Scientist: A lone tryptophan sits on a helix at this site on our target, a bacterial DUF4411 family protein.

The target sequence is: MKVATLVAQAQGMKTGAMEEFLKGADPWLIAKALTSGATVVTHEVRNLDAKRKFIIPNLCEQLNVPYMNTFELLHHLNARFVLP

The starting 68-residue minibinder is: MLNFELEISIKRDGKNVVSFTIYYRGKVFRFIVAADSEEELEEELELLEELFEKFDGPVRFIFEEEDD

The two are predicted to dock like this:
Amino acid sequence: MKVATLVAQAQGMKTGAMEEFLKGADPWLIAKALTSGATVVTHEVRNLDAKRKFIIPNLCEQLNVPYMNTFELLHHLNARFVLP
Amino acid sequence: MLNFELEISIKRDGKNVVSFTIYYRGKVFRFIVAADSEEELEEELELLEELFEKFDGPVRFIFEEEDD
Repeated sequence: MKVATLVAQAQGMKTGAMEEFLKGADPWLIAKALTSGATVVTHEVRNLDAKRKFIIPNLCEQLNVPYMNTFELLHHLNARFVLP
Repeated sequence: MLNFELEISIKRDGKNVVSFTIYYRGKVFRFIVAADSEEELEEELELLEELFEKFDGPVRFIFEEEDD
């Protein structure tokens, strides 16, 4: 699966958003999560209307990659009152 | 807790990208995190350590090197 291809073909994004996203580590993060089955941990907040930048939650949803923030991570692991 | 160890195995998985595997109560969870710089990545890992230390039980961190 090609995160860069999806980003390059995205509709409605601000000019330059792709280049800014591809400079960072986020394309590798999402691609690795896709191939390994890992859940992405991010502090970015889901915003389906974000057009100025590619943000991790939006891309994860488009690619069906699970994601959560660090508080949700802890909740998933230890705040469950009935531990598995 | 039920005397299970919380073990976190951390592996560098690209420039400023770290994957980590969490072993908890017989389950395996895989997560991946990135930052904009090495310093920010270390800050994220320290934050995760602090959050996991709030877990009531022993926590073990293992740092793995990627193969050359």

Colleague: All structures and outcomes here come from computational predictions of the interface, not from measurements. The starting design has no reliable pose.

Scientist: What does I22L do in the binder's second strand?

Colleague: I22 has no dependable contacts, and the mutation is predicted to be harmful, so we keep the starting design. The mutant also lacks a clear pose, so contacts cannot explain why.

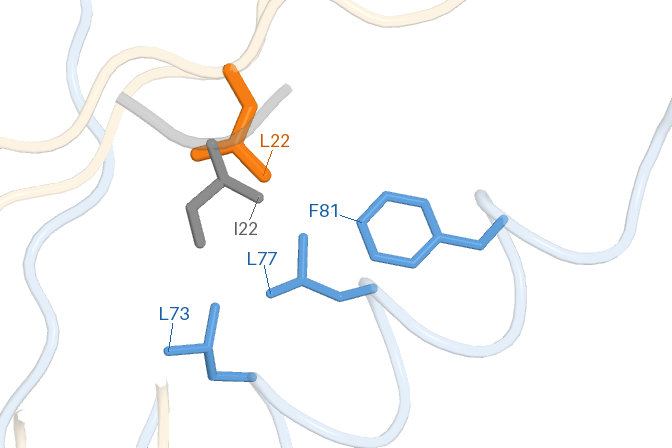
I22L beside target L73, L77 and F81, with the old side chain gray, the new one orange and target residues blue. Each close-up shows one of several predicted models, with close polar atoms joined by dashes; some don't hold up in repeat predictions, and the text doesn't count them.

Scientist: And V17I in that strand, with L47F in the helix?

Colleague: Neither old residue can be placed against the target. The pair is predicted to be helpful, and this mutant becomes the current lead. A pose emerges, with I17 against target A25, W28, L29 and K32, and F47 against target T70. Larger nonpolar side chains may fill the interface better, though neither mutation is isolated.

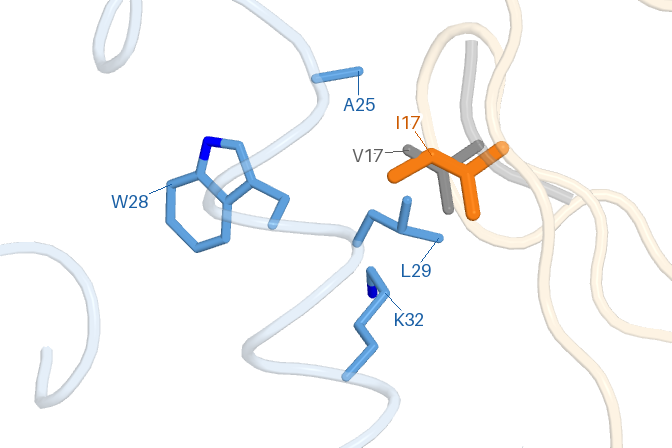
V17I with target A25, W28, L29 and K32.

Scientist: What about D13L, I32L and G57I together?

Colleague: First-strand D13 forms a salt bridge with target K32. Third-strand I32 touches target L29, K32, A33, A38 and V40, and pairs with the backbone of target T39 and V41. Loop residue G57 has no steady contact. The combination is predicted to be very harmful. No reliable pose remains, and the blame cannot be divided.

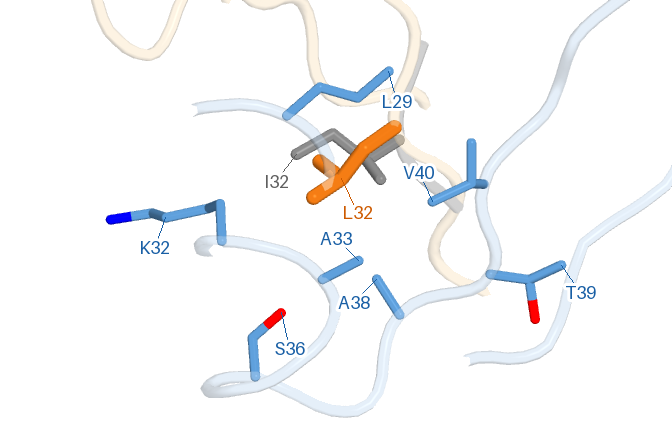
I32L among target L29, K32, A33, A38 and V40.

Scientist: Suppose we combine I17V, F29Y and E44M?

Colleague: I17 covers the patch around target W28, third-strand F29 grazes target H76, and the binder's helical E44 hydrogen-bonds to target H43. These mutations are predicted to be harmful. The pose shifts, with Y29 meeting target F81 and hydrogen-bonding to target R80, and M44 touching target T70. V17 keeps only target L29, a loss that may outweigh the gains.

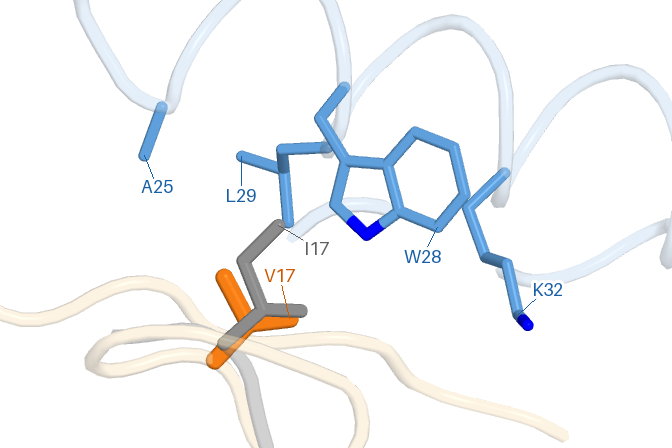
I17V beside target A25, W28, L29 and K32.

Scientist: How do A34G, F52M and F55V fare?

Colleague: Third-strand A34 rests on target L29, helical F52 on target L77 and F81, and loop residue F55 on target F81. The predicted effect is harmful. G34 and V55 only brush the target, while M52 meets target L73 and L77. Removing both rings from target F81 may cost useful packing.

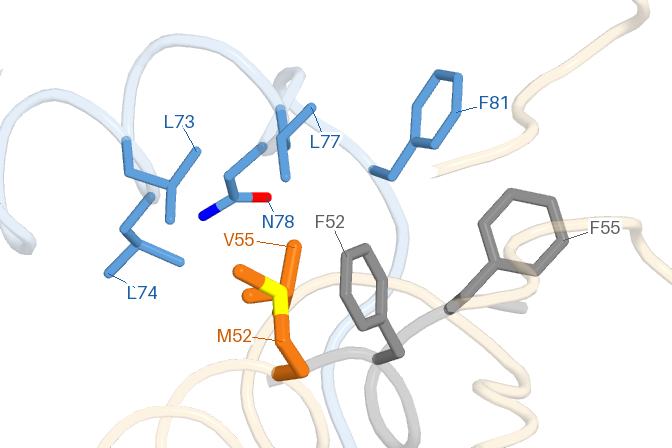
F52M and F55V near target L73, L74, L77, N78 and F81.

Scientist: What about the binder's E44D alone?

Colleague: Its E44 hydrogen-bonds to target H43, and shortening it is predicted to be harmful. D44 scarcely reaches that histidine, probably because it is one carbon shorter.

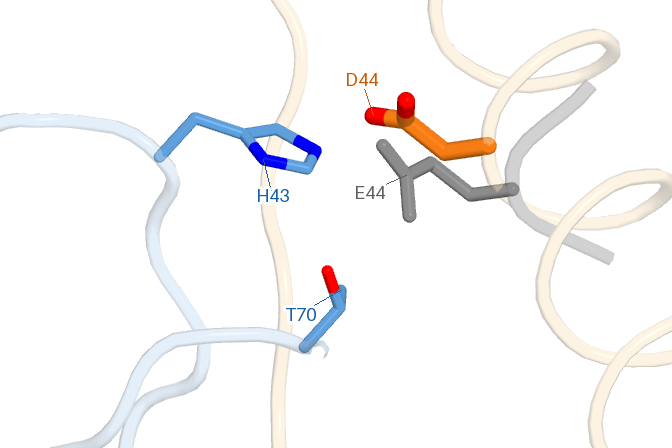
Binder E44D with target H43 and T70.

Scientist: And G14R in the first strand, with G57I?

Colleague: Neither glycine contacts the target consistently. This mutant is predicted to be harmful and has no dependable pose. Both mutants carrying G57I lose their pose, suggesting that the loop needs glycine's backbone freedom.

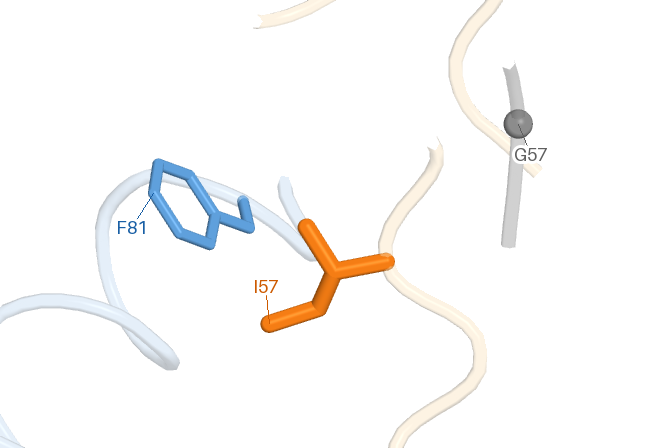
G57I laid onto the earlier design's pose, with target F81.

Scientist: What if G14R comes with A34R?

Colleague: G14 has no regular partner, and A34 touches target L29. Predicted to be helpful, this pair gives the new current lead. In a shifted pose, R14 lies against target W28. R34 forms salt bridges with target D26 and E44, touches target L29 and I56, and makes a backbone hydrogen bond with target V41. A long, positive side chain plausibly suits that acidic patch, though either arginine may contribute.

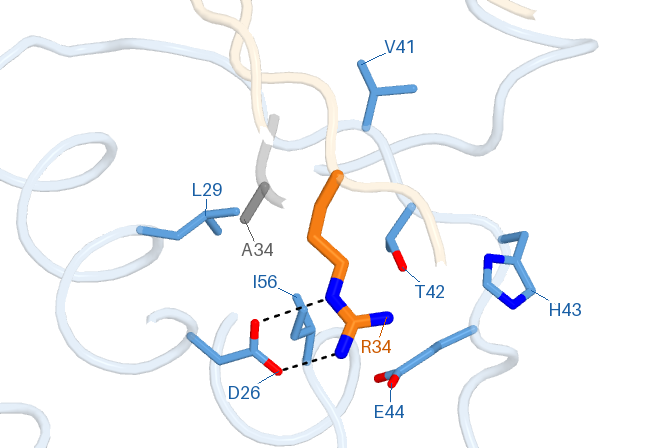
A34R among target D26, L29, V41, E44 and I56.

Scientist: What happens with K11N, F29H and F47I?

Colleague: First-strand K11 has no steady contact, F29 now touches target R80 and F81, and F47 meets target L74. The set is predicted to be neutral and is not kept. N11 grazes target K32, while H29 retains target F81 and I47 retains target L74, which may be enough packing.

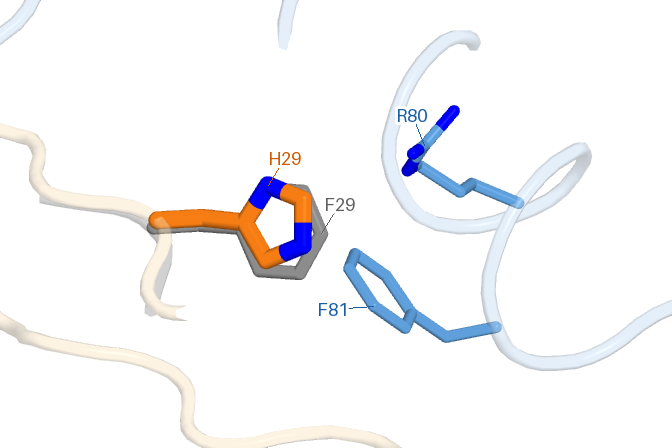
F29H beside target R80 and F81.

Scientist: How about Y24F with R34H?

Colleague: Second-strand Y24 rests on target F81, and R34 bridges target D26 and E44. Together the mutations are predicted to be harmful. F24 keeps its contact. H34 retains the packing and backbone bond and hydrogen-bonds to target T42, but loses both salt bridges. Histidine is shorter and mostly uncharged, which likely matters here.

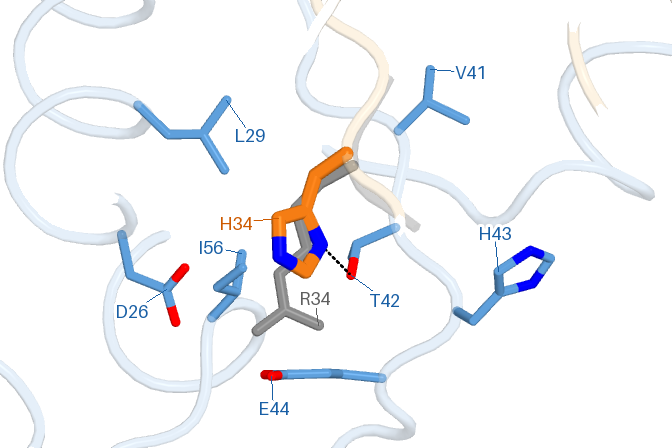
R34H with target D26, L29, T42, E44 and I56.

Scientist: And L48R in the binder's helix?

Colleague: L48 sits against target L73 and L74. This mutation is predicted to be severely harmful, leaving no trustworthy pose. It probably forces a charge into a hydrophobic patch.

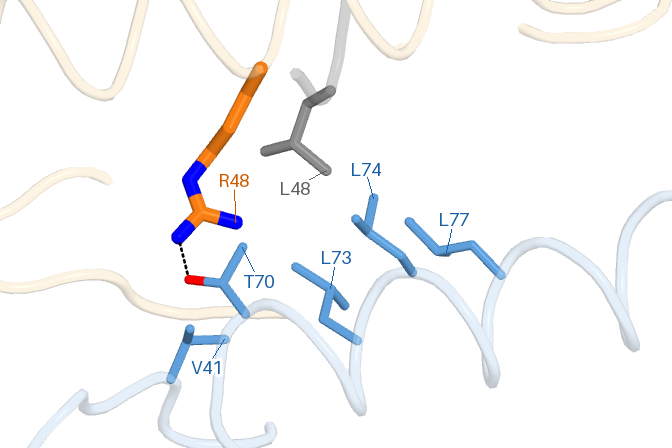
L48R near target V41, T70, L73, L74 and L77.

Scientist: What does R30M do in the third strand?

Colleague: R30 touches target A38 and shares a backbone hydrogen bond with target T39. Replacing it is predicted to be very harmful, and the pose becomes uncertain. Methionine could make the same backbone bond, so the contacts do not explain this.

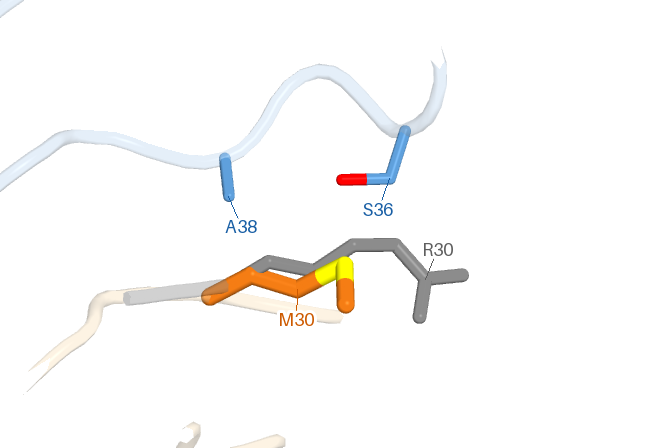
R30M laid onto the earlier design's pose, with target S36 and A38.

Scientist: What about Y24F, F31Y and L51E?

Colleague: Y24 meets target F81, third-strand F31 contacts target T39, V41, M68, L73 and L77, and helical L51 touches target L74, L77, N78 and V82. The prediction is essentially neutral, so the current lead stays. F24 keeps its partner, Y31 trades target M68 for a hydrogen bond to target H76, and E51 retains only target L74. Gains and losses may cancel.

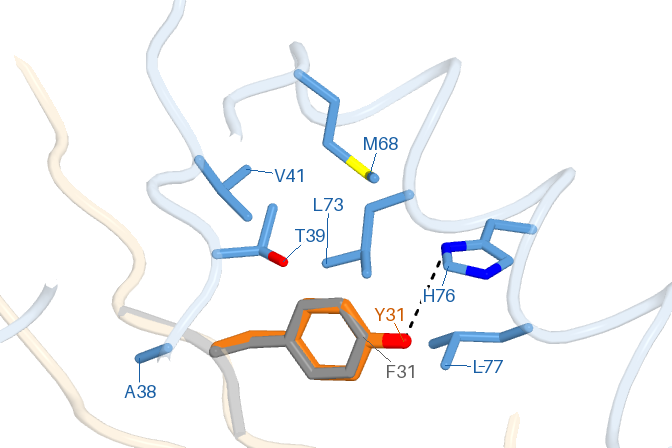
F31Y among target T39, V41, M68, L73, H76 and L77.

Scientist: And I32L by itself?

Colleague: I32 lies against target L29, K32, A33 and A38, with backbone bonds to target T39 and V41. The mutation is predicted to be helpful and joins the current lead. L32 keeps all those contacts, while binder I22 takes over from binder F20 against target L77. Leucine's branching may simply fit better, though the contacts give no clear reason.

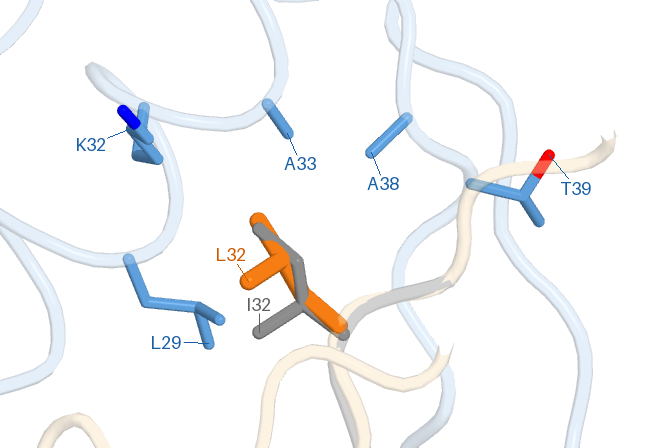
I32L with target L29, K32, A33, A38 and T39.

Scientist: How does D13L do with Y24F?

Colleague: D13 now touches target W28, and Y24 touches target F81. This pairing is predicted to be harmful. Both contacts persist and L13 adds target K32, but binder F47 and K54 lose target L74 and V82, respectively. Those losses may matter, as may removing a negative charge near the target's lysine.

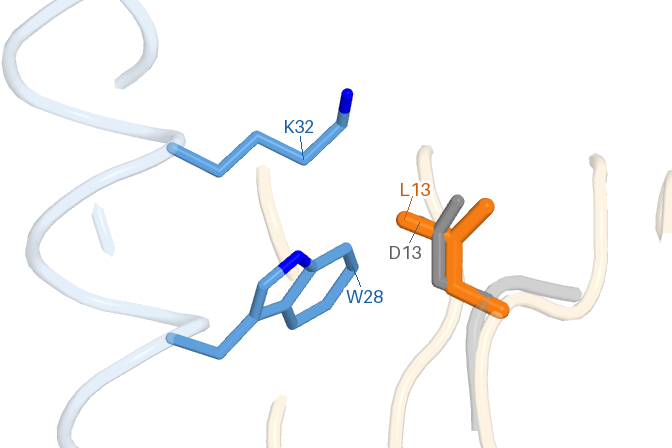
D13L beside target W28 and K32.

Scientist: And Y24F with E44D and E49I?

Colleague: Y24 contacts target F81. In the binder's helix, E44 hydrogen-bonds to target H43 and T70, while E49 has no steady partner. The trio is predicted to be helpful and is carried forward. F24 keeps its contact, D44 bonds to target H43 and touches target T70, and I49 has no regular contact. Binder E40 gains a hydrogen bond to target H43, which may help. E44D alone is unfavorable in the earlier pose, so context seems to matter, and no single mutation earns the credit.

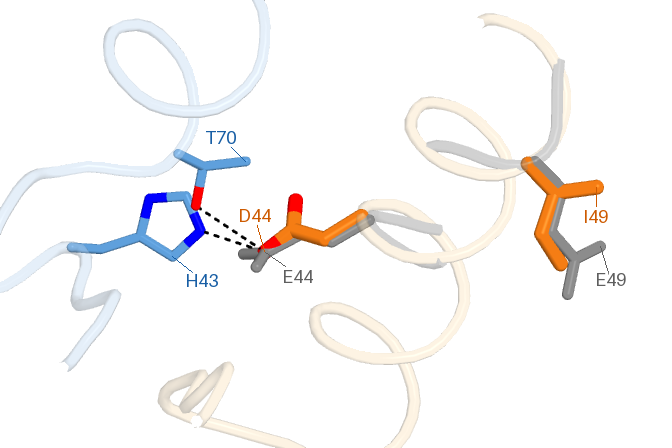
Binder E44D and E49I with target H43 and T70.

Scientist: Which design comes out best overall?

Colleague: That last mutant, carrying G14R, V17I, Y24F, I32L, A34R, E44D, L47F and E49I. It is predicted to be far better than the start, with a confidently modelled interface.

Its sequence is: MLNFELEISIKRDRKNIVSFTIYFRGKVFRFLVRADSEEELEEDLEFLIELFEKFDGPVRFIFEEEDD

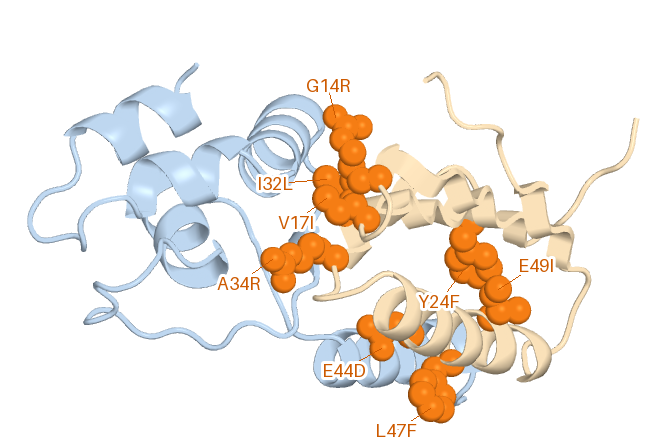
The final complex, with the target pale blue, the binder pale orange and side chains that differ from the start as orange spheres.

Scientist: So what does this target want from a binder?

Colleague: The predictions favor a strand, binder residues 30 to 34, paired with the backbone of target T39 and V41. It carries arginine at 30, an aromatic ring at 31, leucine at 32, and arginine at 34 to reach target D26 and E44. Binder D13, R14 and I17 gather around target W28.

They also favor nonpolar coverage of target L73, L74, L77 and F81, notably from binder L48, F52 and F55, and acidic side chains at binder 40 and 44 within hydrogen-bonding reach of target H43. Binder positions 29, 47 and 51 appear more tolerant. The predictions argue against arginine at 48 and methionine at 30. Less certainly, since these come in combinations, they disfavor replacing D13 or G57, shrinking I17 or R34, and removing the rings at 52 and 55.